The starting design is an 81-residue minibinder that lays its first two helices against a mostly loop-built surface of an OmpA family protein from Comamonadaceae. Every structure here is computed, and every verdict on binding comes from rating those predicted interfaces, not from measurement.

Target: MVQQLKTPPRLRSLRNLAVEATGGAQAQAPERPSLSLLIQFDFNSARVRPQSQQALLNLSQALLTPELASSRFAVEGHTDAKGNEDYNLKLSAQRAQAVADFLKARGVTEERLVAAGKGATELANSESPYAPENRRVRIVNLN

Starting design: QRFSPEQLRQIRAALRQMRSTYGRRIARARRRHDPAKAARARRLLREEMRDHVREYEEAAGLSDGDGNGDPAALALLEEDQ

Computed backbone of the complex, before any changes:
């Protein structure tokens, strides 16, 4: 967890120059370090199932290490494509908040966490839009 | 135990959505003469429909240990399009 979420060493000038030289229309911000977790929730609920609580505990411990202690993180909820888009956005936001609340109860300060729902707008596997790997929580280093 | 009429309506609606999504992919693959892509879409459709019913059964507290689910739900899974 810690290695996937760490900000890489600051060799910023060489990579940024190469991106700027290749053109602006294709330029995207560098991808932030992130980690996807297949957190199990009760059906149509933001309640985390017991088998996923250890993964969230491990995440909280990683976020409290010295390597990550100065970083802020987005907690993104993601659904599969079943059902209504607005409902999925709401459900994913509630799930993201439930994960953030779990981390806060474990000592990760609230200002370090930003909960967001993505619904089904960013599928992990767009070829299989209803597959369970799309139902995930993505942790993104915002620094 | 068996699904309630409301639960069966919800299952049917979700399966209809899946069939529509993959049906469009299958039709597109056939127009483009790509039978491998059509076959893959059919496999994904079947797997995802089965997984949805299983997940709904578990959430509703119904047993799936004997391998025999609700006959009405099984019929929904085995409908040919």
């Amino acid at each position: 967890m810690v290695q996937q979420l760490k900000t890489p060493p600051r060799l910023r000038s060489l990579r940024n120059l190469a991106v700027e030289a290749t053109g602006g229309a294709q330029a995207q911000a560098p991808e932030r370090p992130s980690l996807s977790l297949l957190i199990q929730f009760d059906f149509n609920s933001a309640r985390v199932r017991p088998q996923s609580q250890q993964a969230l505990l491990n995440l909280s411990q990683a976020l409290l290490t010295p390597e990550l202690a100065s970083s802020r993180f987005a907690v993104e909820g993601h659904t599969d494509a079943k059902g209504n888009e607005d409902y999925n956005l709401k459900l994913s936001a509630q799930r993201a908040q439930a994960v953030a609340d779990f981390l806060k109860a474990r000592g990760v300060t609230e200002e370090r966490l930003v909960a967001a729902g993505k619904g089904a707008t960013e599928l992990a596997n767009s070829e299989s839009p209803y597959a369970p790997e799309n139902r995930r929580v993505r942790i993104v280093n915002l620094n | 135990q068996r699904f309630s009429p409301e639960q069966l309506r919800q299952i049917r609606a979700a399966l209809r959505q899946m069939r529509s999504t993959y049906g469009r992919r299958i039709a597109r693959a056939r127009r483009r003469h790509d039978p491998a892509k059509a076959a893959r879409a059919r496999r994904l459709l079947r797997e995802e429909m089965r997984d949805h019913v299983r997940e709904y059964e578990e959430a509703a507290g119904l047993s799936d240990g004997d391998g025999n689910g609700d006959p009405a739900a099984l019929a929904l899974l085995e409908e040919d399009q």

From helix 1, the binder's Q17, M18, T21 and Y22 gather around the target's Y130, while R25 reaches the target's S126 and E127. Helix 2 adds two salt bridges and rests Y56 and A59 on the target's F43. Every change is made in the binder, and each mutant is compared with the best design so far.

## Glutamate at 40

The binder's R40, in helix 2, forms a salt bridge with the target's E127. If we can afford only mutants that improve predicted binding, does R to E at position 40 qualify? It doesn't; predicted binding goes down. E40 makes no lasting contact, and its negative charge probably repels E127.

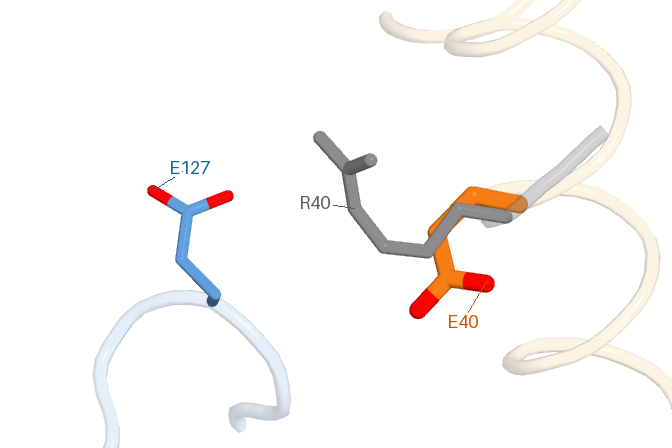
R to E at position 40 beside E127, with the old side chain gray, the new one orange and target residues blue. Each close-up shows one of several predicted models, with close polar atoms joined by dashes; the text goes by what most predictions agree on, which may be fewer bonds.

## Alanine at 44

L44, in helix 2, only grazes the target's E127 and S128. Is L to A at position 44 worth pursuing? No, it is predicted to bind far worse, with no reliable placement on the target. Such light contacts hardly explain this, though alanine may leave a gap beside the loop.

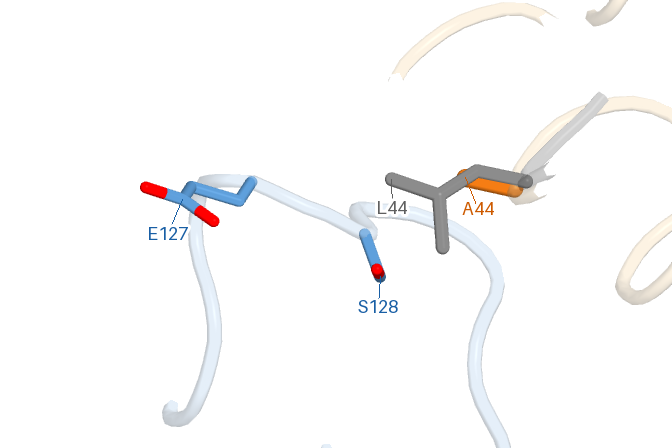
L to A at position 44, with the target's E127 and S128.

## Proline at 40

Return to R40 and its bridge to the target's E127. What does R to P at position 40 do to predicted affinity? It leaves it about unchanged, and we keep arginine. The bridge disappears, as does the binder's E48 hydrogen bond to the target's Y130 backbone. The bridge therefore looks dispensable, suggesting that glutamate's trouble was its charge.

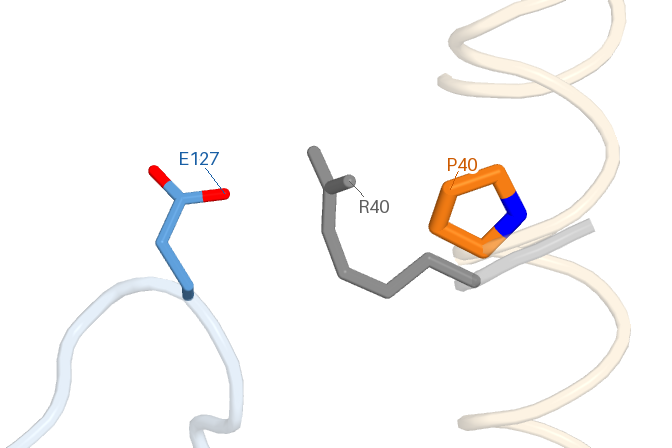
R to P at position 40, with the target's E127.

## Aspartate at 48

E48, in helix 2, lies against the target's S128 and Y130 and hydrogen-bonds to the Y130 backbone. Does E to D at position 48 earn a place in our budget? It doesn't; predicted binding falls. Only the packing against Y130 survives. Aspartate has the same charge but is one carbon shorter, so reach probably matters.

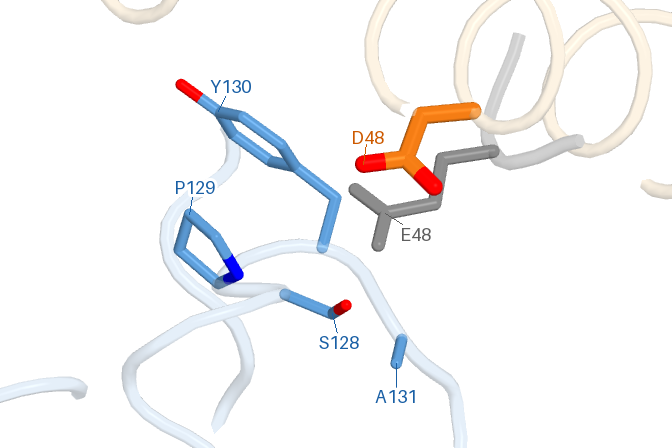
E to D at position 48, with the target's S128 through A131.

## Glutamate at 17

Q17, in helix 1, hydrogen-bonds to the backbone of the target's A81 and G83 and leans on K82 and Y130. Should we pursue Q to E at position 17? No, predicted binding is much weaker, and the pose becomes uncertain. Glutamate keeps the shape but cannot donate a hydrogen bond, which this loop likely requires.

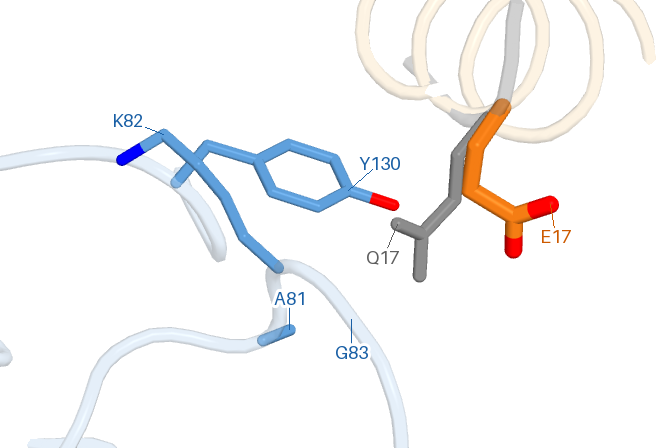
Q to E at position 17, laid onto the earlier pose, with the target's A81, K82, G83 and Y130.

## Leucine at 25

R25, in helix 1, hydrogen-bonds to the backbone of the target's S126 and E127 and rests against E127. How does R to L at position 25 affect predicted affinity? It lowers it sharply, leaving no dependable pose. Leucine is shorter and nonpolar, so it presumably leaves those backbone oxygens without a partner.

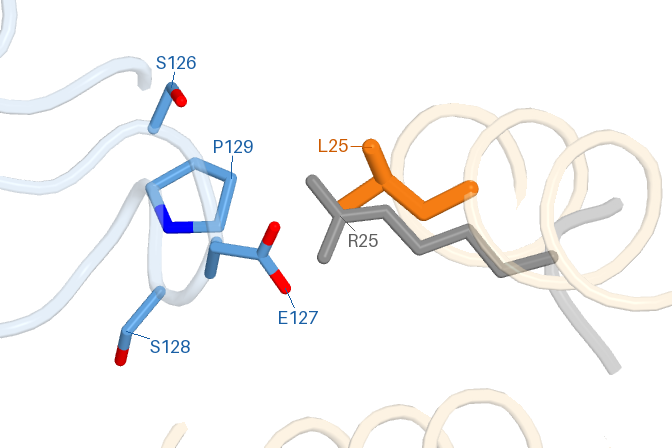
R to L at position 25, with the target's S126 through P129.

## Alanine at 55

E55, in helix 2, forms a salt bridge with the target's R135. Does E to A at position 55 qualify as an improvement? It doesn't; predicted binding drops steeply, and the placement is unreliable. Alanine offers neither charge nor reach, and this bridge appears to matter much more than the one at 40.

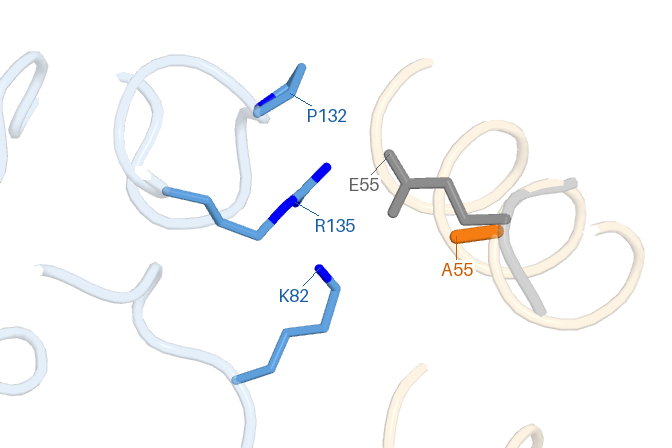
E to A at position 55, laid onto the earlier pose, with the target's K82, P132 and R135.

## Methionine at 48

Take E48 again, with its hold on the target's S128 and Y130. Is E to M at position 48 worth following up? No, it is expected to bind far worse, and no convincing pose emerges. Methionine has the length but no carboxylate, so the site seems to need polarity as well as reach.

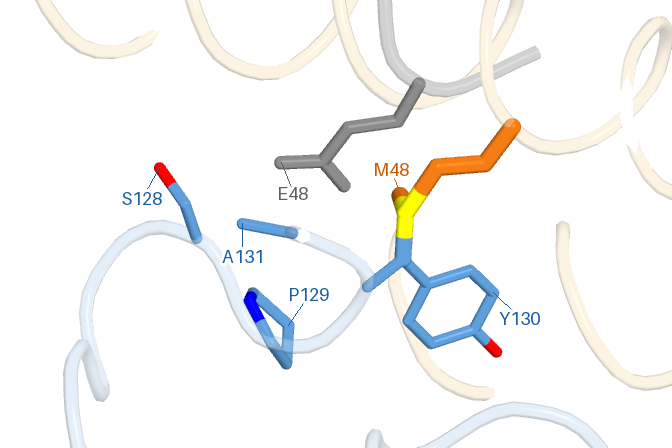
E to M at position 48, with the target's S128 through A131.

## Asparagine at 44

L44 just brushes the target's E127 and S128. What does L to N at position 44 do to predicted affinity? It raises it, making this the best design so far. N44 hydrogen-bonds to the E127 backbone. The binder's Y22 and R25 now lie against the target's P129, while R25 stops packing against E127. Unlike alanine, asparagine keeps roughly leucine's size, and its amide probably suits the exposed backbone.

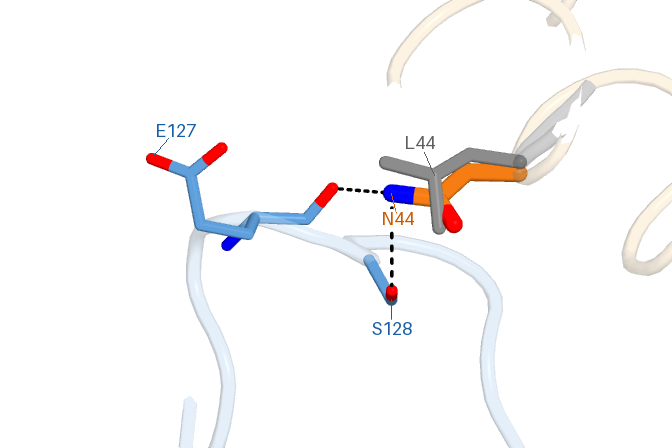
L to N at position 44, with the target's E127 and S128.

## Arginine at 47

With N44 in place, consider E47, a helix 2 residue with no persistent target contact. Does E to R at position 47 deserve our budget? It does; predicted binding goes up, and we carry R47 forward. It only skims the target's S128, which explains little. Exchanging negative charge for positive near the loop bearing E127 may help.

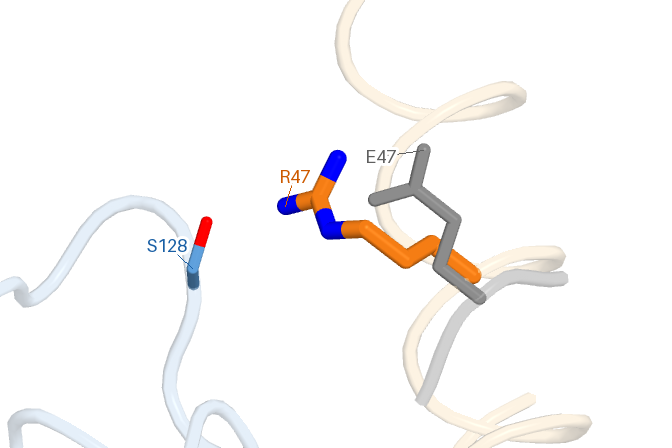
E to R at position 47, with the target's S128.

## Valine at 48

In the best design so far, E48 also hydrogen-bonds to the target's S128, alongside its earlier contacts with S128 and Y130. Is E to V at position 48 worth pursuing? No, modelled binding is far poorer, without a trustworthy pose. Short, branched and nonpolar, valine likely fails on both reach and hydrogen bonding.

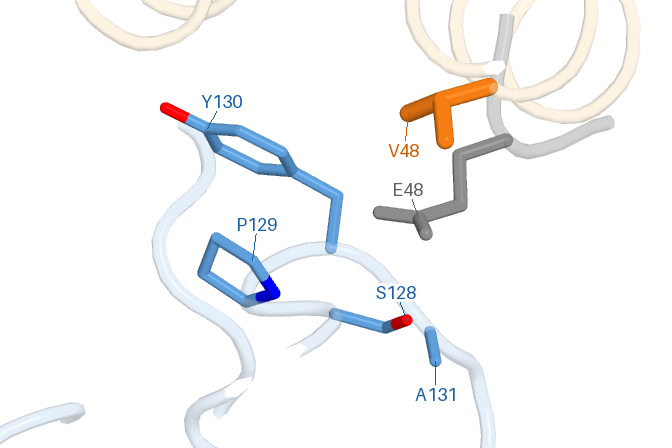
E to V at position 48, with the target's S128 through A131.

## Aspartate at 48 in a new setting

E48 bonds to the target's S128 and Y130, now with N44 and R47 nearby. What does E to D at position 48 do to predicted affinity here? It lowers it greatly. D48 retains only packing against Y130, and the binder's Y22 loses a hydrogen bond it had acquired to the target's E127 backbone. The shorter side chain may cost more now that there is more to lose.

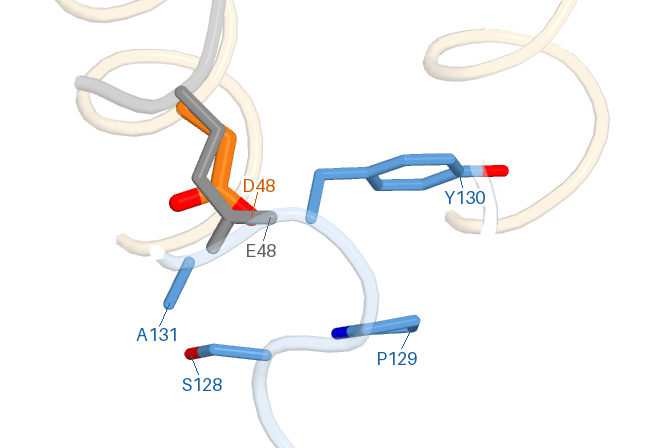
E to D at position 48, with the target's S128 through A131.

## Leucine at 17

Q17 still bonds to the backbone of the target's A81 and G83 and rests on K82. Does Q to L at position 17 make the cut? It doesn't; predicted binding plunges, and the pose is in doubt. Neither leucine nor glutamate can donate a hydrogen bond, which points to glutamine's amide as the useful feature.

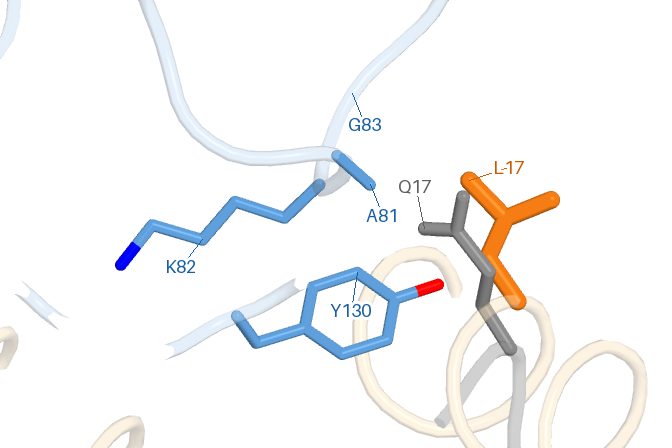
Q to L at position 17, with the target's A81, K82, G83 and Y130.

## Tyrosine at 47

R47 makes only glancing contact with the target's S128. Should we pursue R to Y at position 47? No, it is predicted to bind far worse. Y47 grazes the target's P132. The binder's D51 gains a salt bridge to the target's R135, and E55 gains one to K82, plus packing against F43. These additions don't explain the decline; losing the positive charge may contribute.

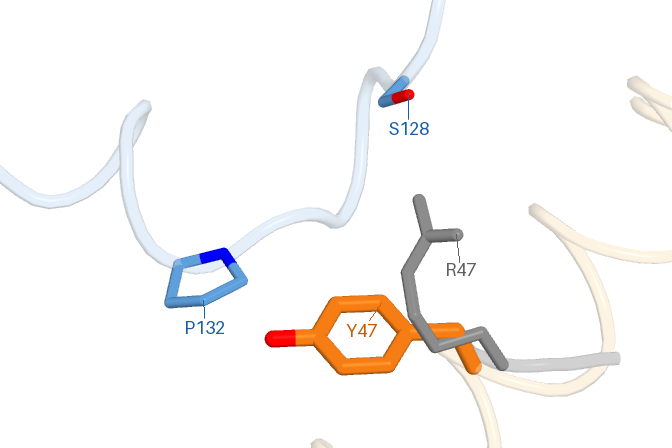
R to Y at position 47, with the target's S128 and P132.

## Threonine at 51

In the best design so far, D51 of helix 2 has no consistent target contact. How does D to T at position 51 affect predicted affinity? It raises it, and we keep T51. Threonine packs against the target's P132, where its methyl group plausibly suits the nonpolar ring better than a carboxylate does.

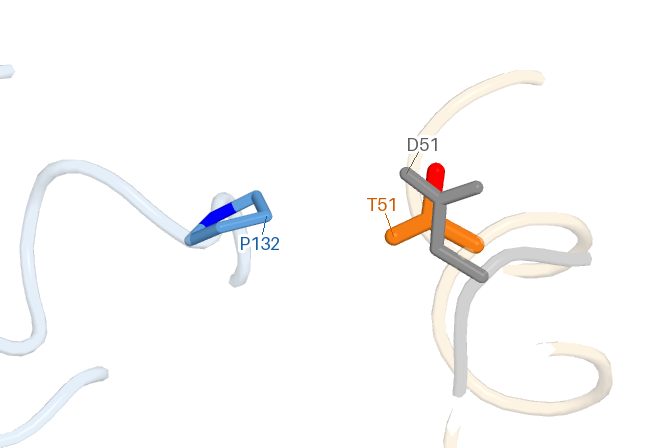
D to T at position 51, with the target's P132.

## Glutamate at 75

A75, in helix 3, has no regular contact with the target. Does A to E at position 75 merit our budget? It doesn't; predicted binding is essentially flat, so alanine stays. E75 finds no partner either, probably because it lies away from the interface.

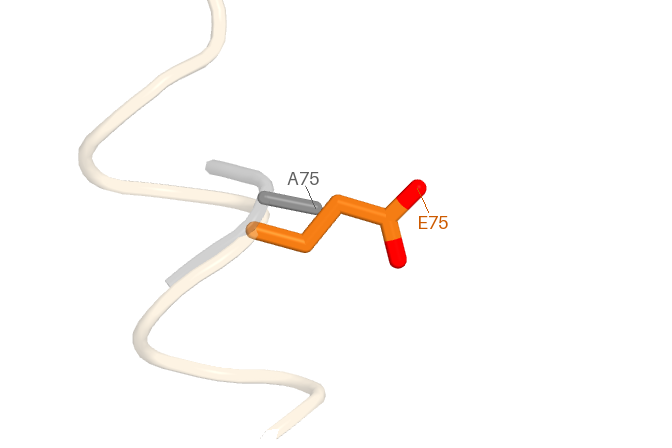
A to E at position 75, with no target residue close enough to draw.

## What the target wants

The best design overall carries N44, R47 and T51. It is predicted to bind far better than the starting design, with a confidently modelled interface.

Final design: QRFSPEQLRQIRAALRQMRSTYGRRIARARRRHDPAKAARARRNLRREMRTHVREYEEAAGLSDGDGNGDPAALALLEEDQ

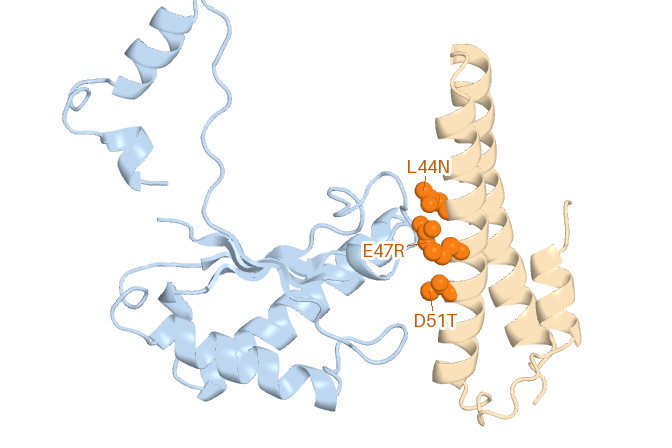
The final complex, with the target pale blue, the binder pale orange and the changed side chains as orange spheres.

The predictions favor polar side chains that reach the target's loops. Keep the binder's Q17 for the backbone of A81 and G83, R25 for that of S126 and E127, and E55 for R135. Position 48 favors glutamate's length and carboxylate for S128 and Y130. N44 bonds to the target's E127 and S128, and R47 ends up bonding to S128 too.

They also favor a small, uncharged threonine at 51 against the target's P132. The binder's M18, T21 and Y22 around the target's Y130, H52 on K82, and Y56 and A59 on F43 supply further packing, though none is tested here.

The predictions argue against negative charge at 17 or 40, nonpolar replacements at 17, 25, 48 or 55, aspartate at 48, alanine at 44 and tyrosine at 47.